Minibinder design against an MBL fold metallo-hydrolase

The binder covers a largely helical surface of an MBL fold metallo-hydrolase from Actinomycetes, where aromatic and aliphatic side chains lie beside a loop, flanked by charged residues.

Target sequence: MSSTPGPPRDIGPFRITAVPAVDGLGNPQLNWVVDAEGQRVFHGGDTMFHGYWWLIARRFSPFDAALLPANGAVVEAPHLQPPSPLPAALDPRQAAAAAEILDARYAVPIHYEPKQPDKIAGYVEVHDPEDVLRTYAGRRAHMLTVGKWLDLTS

Starting minibinder, 65 residues: SNLERMSKAMKKFAKKFLREKVGGATEQDIADVDNDDVLEDIIEKLTENGDLIDLQLAALAELRK

The two are predicted to dock like this:
Amino acid sequence: MSSTPGPPRDIGPFRITAVPAVDGLGNPQLNWVVDAEGQRVFHGGDTMFHGYWWLIARRFSPFDAALLPANGAVVEAPHLQPPSPLPAALDPRQAAAAAEILDARYAVPIHYEPKQPDKIAGYVEVHDPEDVLRTYAGRRAHMLTVGKWLDLTS
Amino acid sequence: SNLERMSKAMKKFAKKFLREKVGGATEQDIADVDNDDVLEDIIEKLTENGDLIDLQLAALAELRK
């Protein structure tokens, strides 16, 4: 098992480093640490909850923001018997925990349906993900409005 | 800092893990966990992913006290 970050790569004004993550099937995946202009953002992609959060924090904390899944999707495909009851991506309570371990100023939920869970065949998502994130993350919770910017300098 | 508090909690529960789940851990092995680099190495090499999850959640609960 490797928890070693990849080498940093510069793309324009951004420095991007790959860090370990786990996909919804339990396979290795990558997440990203993005540095620009003195700000540091963790991008959680579609990760599920894993054991690497403290190791990432030890190497890169603090984060100005962590962008984390909050849909808690459970796959219930008809051809998969028995169906998996486990989340394939972070639920909002898990996202709050990950953000706290990462020492992120903001926990910003991504990859969720705010009002209409269970609209996609074969997927069951958590209900009220924004409210649950606010409950468990408190002042860290920050929901982005479409077309608006998060000001990390304040 | 929060990282320092979290690291202290990780040490506490990593020592507990070594005592309870790893046969043959010596008292020196447990004492060595107080070094952050040793803790990192142990976390990376000795703990299965499920145990890392439980360890981190136990440490987080300690931090919240």

On the target, the loop F49 to G51 leads into a helix bearing W54, L55, R58 and R59, and another helix contributes A97, E100 and I101. Binder helices 1 and 3 meet around target W54, while helix 4 runs from the loop to target E100. All structures here are computed, and every effect on binding is a prediction drawn from how a model scores the interface, with nothing measured.

1. L3M, in binder helix 1, is about level with the starting design by the score. Methionine keeps leucine's contacts with target A57 and R58 and also reaches W54. Meanwhile, binder N2 loses its hydrogen bond to the target E100 backbone, and binder S7 stops packing against target W54, so gains and losses may cancel. The start remains the working design.

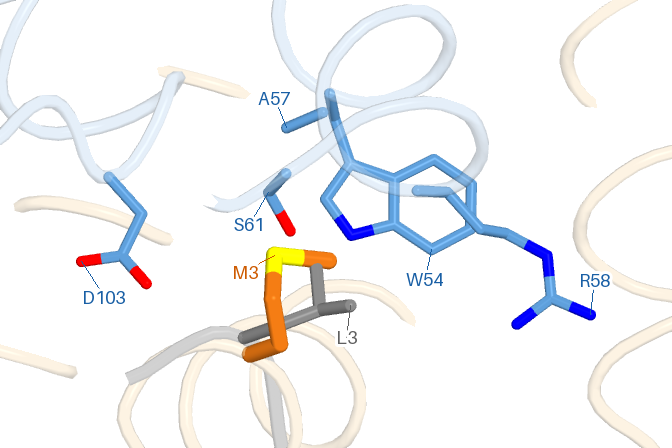
L3M near target W54, A57 and R58, with the old side chain in gray, the new one in orange and target residues in blue. In every panel, a dashed line is a polar contact in that particular model; the text goes by what most predictions agree on, which may be fewer bonds.

2. L39F+I53G is far inferior by the score and leaves no reliable placement for the binder. In the working design, L39 in helix 3 rests against target W54, and I53 in helix 4 against target F49 and H50. Phenylalanine may crowd the tryptophan, while glycine removes a packing side chain and tends to loosen helices. Either could be responsible.

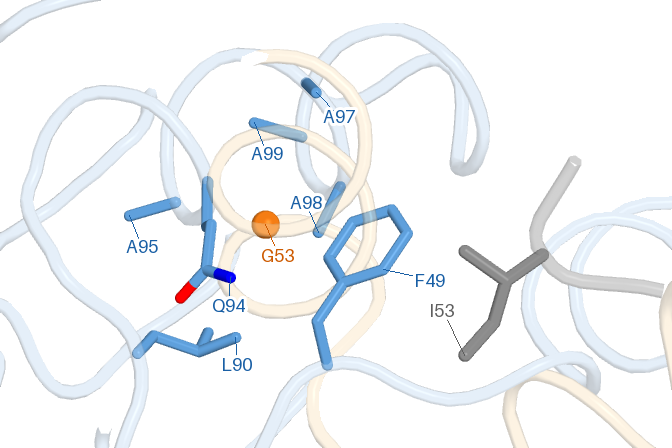
I53G laid onto the earlier design's pose, with target F49, L90, Q94 and A97.

3. With L57F, in helix 4, the design is inferior by the score. The ring retains leucine's contact with target F49 and adds A97. Elsewhere, binder E44 loses its salt bridge to target R59, binder N49 its hydrogen bond to the target G51 backbone, and binder I53 its contact with target H50. The extra bulk seems to shift the binder at its neighbours' expense.

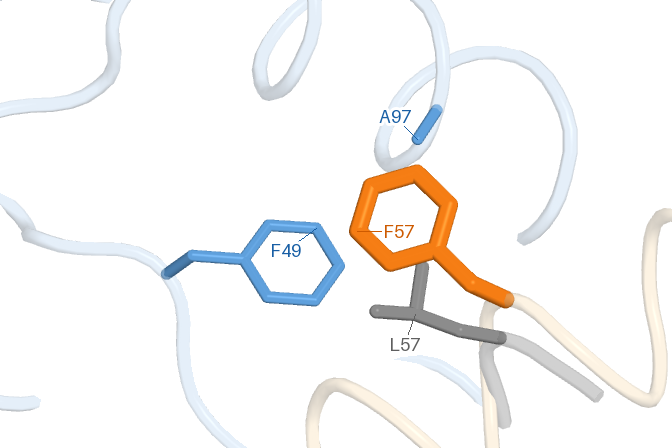
L57F beside target F49 and A97.

4. D37L+L60K proves far inferior by the score, and the complex cannot be modelled with confidence. Leucine cannot make the salt bridge that D37, in a binder loop, forms with target R58. Lysine puts a charge where L60, in helix 4, nestles against target A97, E100 and I101. Both are plausible costs, and this design does not separate them.

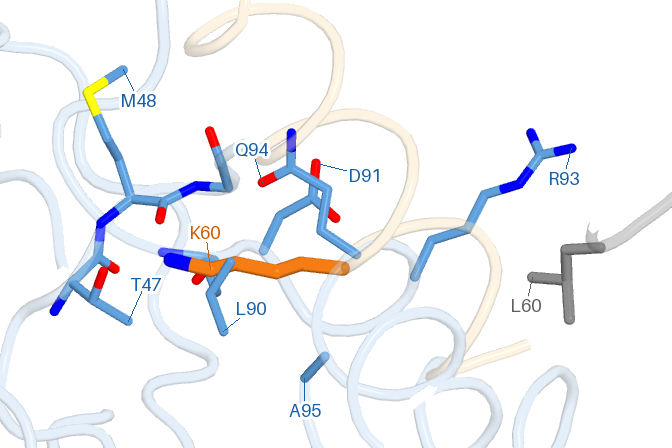
L60K superimposed on the earlier design's pose, with target M48, F49, L90 and Q94.

5. Q56F gives a design far inferior by the score, with no dependable pose. From helix 4, glutamine hydrogen-bonds to the target backbone at H50, G51, W53 and W54, where the loop turns into a helix. A phenyl ring has no equivalent of the amide and would probably leave those backbone groups without a partner.

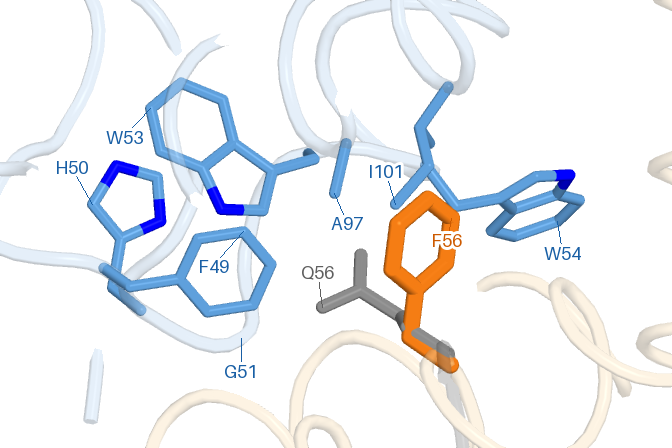
Q56F laid onto the earlier design's pose, with target H50, G51, W53 and W54.

6. The pair A14M+I53K is far inferior by the score, and the binder's position becomes uncertain. A14, in helix 1, has no consistent contact with the target, whereas binder I53 lies against target F49 and H50. A charge on that aromatic patch is a likely cost, although an effect of methionine on the binder's fold cannot be excluded.

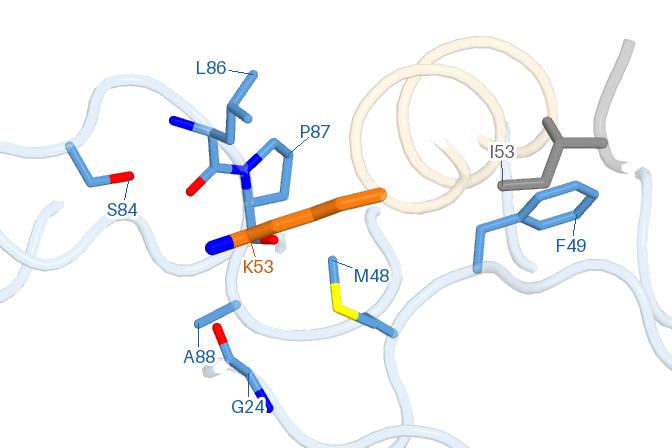
I53K overlaid on the earlier design's pose, with target M48, F49, L86 and P87.

7. N2I, at the start of helix 1, is inferior by the score. Isoleucine still touches target D103 but gives up asparagine's hydrogen bond to the target E100 backbone, and binder S7 no longer packs against target W54. This acidic edge of the site appears to prefer a side chain that can donate a hydrogen bond.

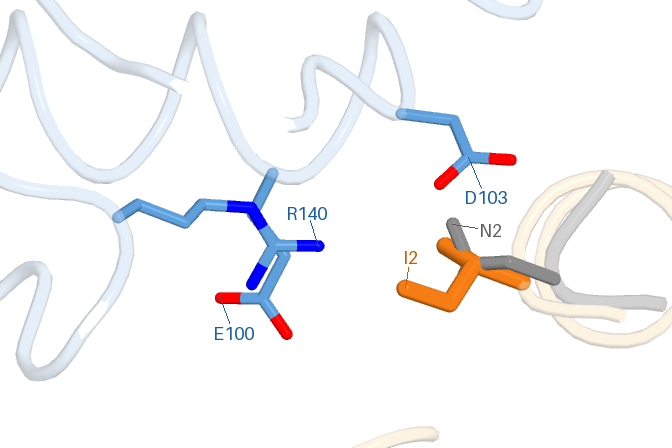
N2I with target E100, D103 and R140.

8. N2H+L3H is superior by the score and becomes the working design. Binder H2 preserves the hydrogen bond to the target E100 backbone and the contact with D103, and now packs against E100 too. Binder H3 adds target W54 to leucine's contacts with A57 and R58. Farther off, binder Q56 gains contact with target I101, while binder E44 loses its salt bridge to target R59. Histidine's flat, polar ring may suit this mixed surface, but neither change can be credited alone.

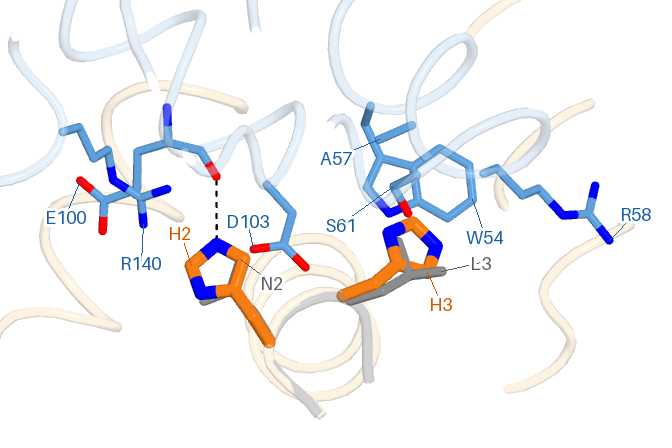
N2H+L3H with target W54, A57, R58, E100 and D103.

9. By the score, Q56M is far inferior to the new working design, and no trustworthy pose emerges. Methionine is close to glutamine in size and flexibility but cannot reproduce its hydrogen bonds to the backbone of target H50, W53 and W54. This suggests that filling the space is not enough and that the amide itself matters.

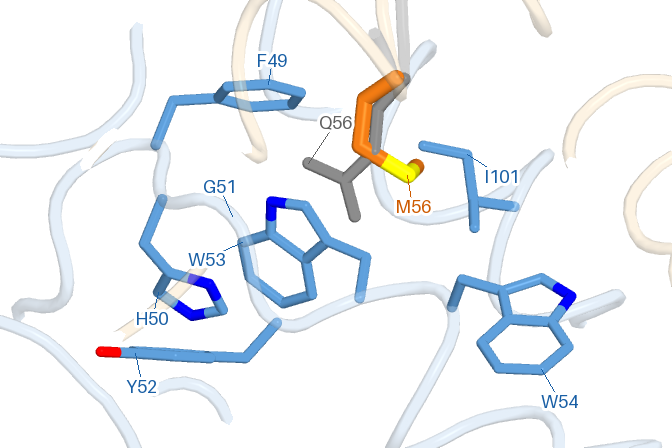
Q56M laid onto the earlier design's pose, with target H50, W53, W54 and I101.

10. I43L+Q56Y comes out far inferior by the score. In helix 3, leucine keeps isoleucine's contact with target W54 but loses L55. Tyrosine packs broadly and hydrogen-bonds to the target backbone at G51 and W54, yet lacks glutamine's bonds to H50 and W53. Binder I53 and L57 also lose touch with target H50 and F49, respectively. The ring may displace helix 4, though I43L could share the blame.

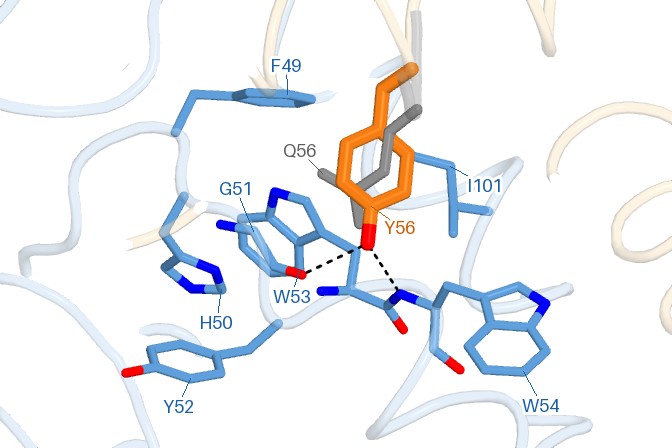
Q56Y among target F49, H50, G51, W53, W54 and I101.

11. M10T, in helix 1, makes the design inferior by the score. Both side chains touch target W54, so the contacts alone do not explain the result. Short, branched threonine may cover the indole ring less well than methionine, and it is generally less favorable in a helix.

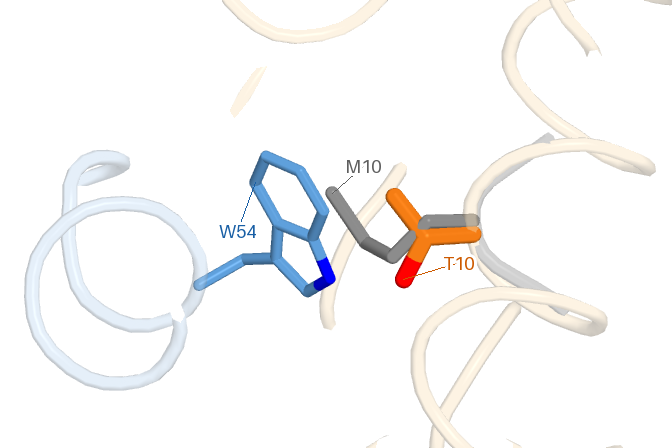
M10T next to target W54.

12. With L52Q+Q56D, both in helix 4, the design is far inferior by the score and cannot be placed reliably. Binder L52, which lies against target G51, becomes polar. Aspartate at binder position 56 is shorter than glutamine, is charged and cannot donate hydrogen bonds to backbone carbonyls. That fits the other replacements of Q56, although L52Q may contribute.

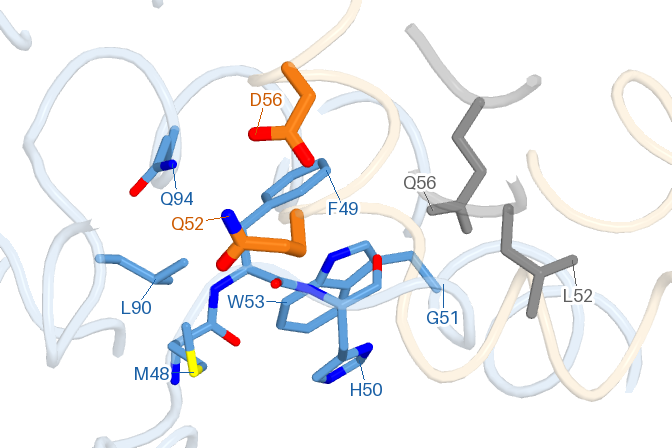
L52Q+Q56D superimposed on the earlier design's pose, with target F49, H50, G51 and W53.

13. E40L, in helix 3, is far inferior by the score. Glutamate touches target L55 and forms salt bridges with R58 and R59, whereas leucine offers only packing against L55 and R58. The binder histidines also lose packing, H2 against target E100 and H3 against target W54 and A57. The target's arginines appear to need a negative partner here.

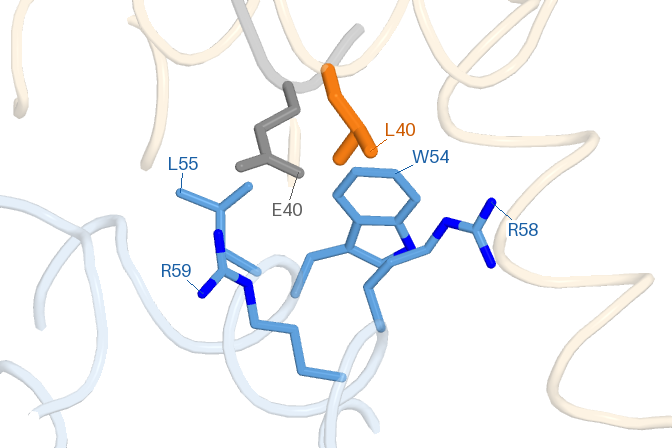
E40L with target W54, L55, R58 and R59.

14. L57I leaves the score essentially unchanged and is not carried forward. Isoleucine rests against target F49 as leucine does, with no contacts altered elsewhere. Taken with L57F, this suggests that the position tolerates a different aliphatic shape more readily than a larger ring.

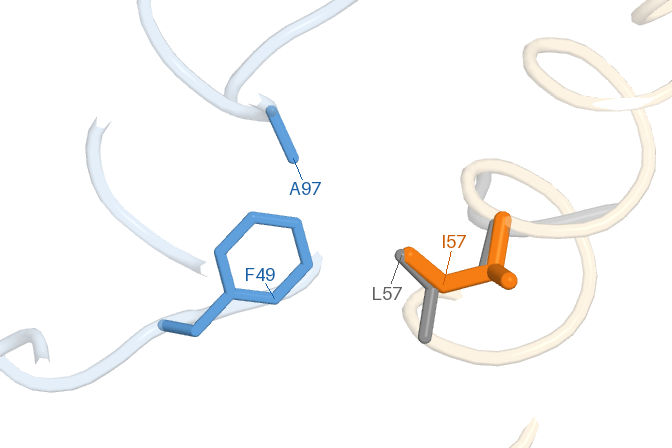
L57I beside target F49 and A97.

15. A14L is superior by the score and joins N2H+L3H in the working design. Neither alanine nor leucine makes steady contact with the target, so the effect is presumably indirect, perhaps through packing within the binder. Target R58 now forms a salt bridge with binder D36 in place of D37 and gains contact with binder L39. Binder H3 leaves target W54 and takes over from H2 against target D103. The result also points toward I53K as the problem in design 6, though methionine at position 14 is untested alone.

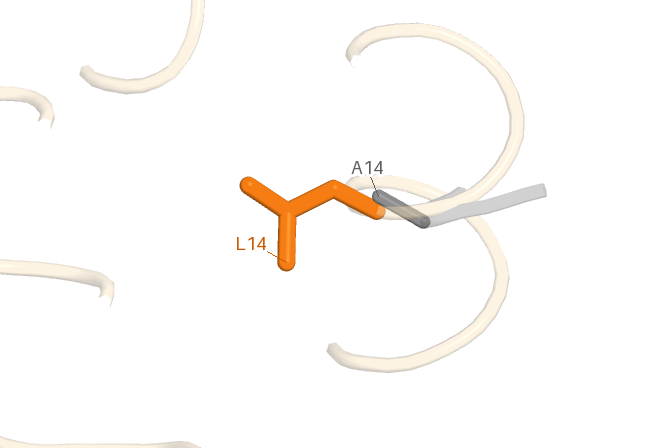
A14L, with no target residue near enough to be drawn.

16. For M10Q, the result is far inferior by the score, with no convincing pose. Glutamine has roughly methionine's reach but would set a polar amide against target W54. Together with M10T, this implies that the position needs nonpolar character and that length alone does not suffice.

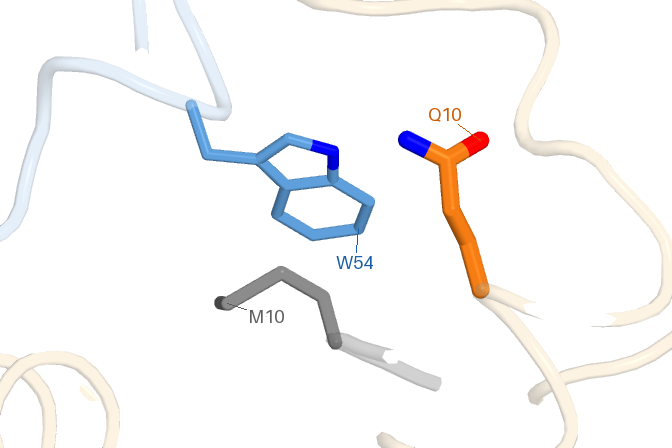
M10Q overlaid on the earlier design's pose, with target W54.

17. N49D+L57P, both in helix 4, is far inferior by the score, and the binder's placement is unresolved. Binder N49 hydrogen-bonds to the target G51 backbone and touches target Y52, and aspartate lacks its donor group. Proline replaces a leucine that lies against target F49 and probably distorts the helix. Either change could account for the outcome.

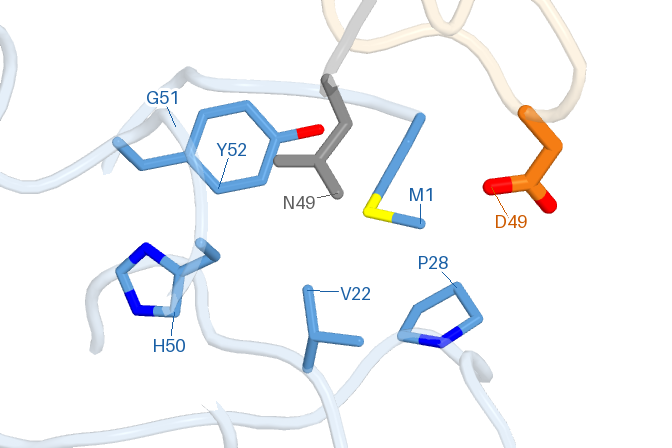
N49D laid onto the earlier design's pose, with target V22, H50, G51 and Y52.

The best design overall carries N2H+L3H+A14L. It is far superior to the start by the score, and its interface is predicted with confidence.

Final sequence: SHHERMSKAMKKFLKKFLREKVGGATEQDIADVDNDDVLEDIIEKLTENGDLIDLQLAALAELRK

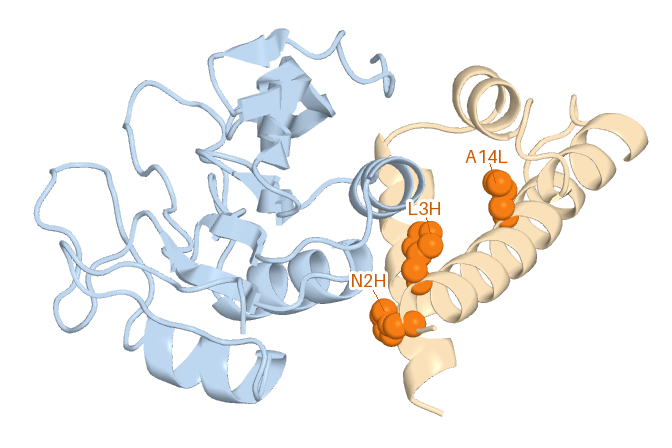
The whole final complex, with the target in pale blue, the binder in pale orange and the side chains of N2H+L3H+A14L as orange spheres.

The predictions favor a binder that combines precise polar contacts with nonpolar cover of target W54 and F49. Single changes give the clearest support to three binder residues: Q56, whose amide meets the target backbone at H50, W53 and W54; E40, whose charge pairs with target R58 and R59; and M10, whose long nonpolar side chain lies against target W54. Predicted binding also favors a hydrogen-bond donor at binder position 2, with histidines at 2 and 3 the best combination tried, along with leucine at 14 and leucine or isoleucine at 57. Binder L39, I43, N49, L52, I53 and L60 line the modelled interface and are sensible to keep, although they are tested only in paired changes. The predictions argue against replacing Q56, removing the charge at 40, making 10 polar or placing a large ring at 57, and, less certainly, against glycine, proline or new charges on the contact face of helix 4.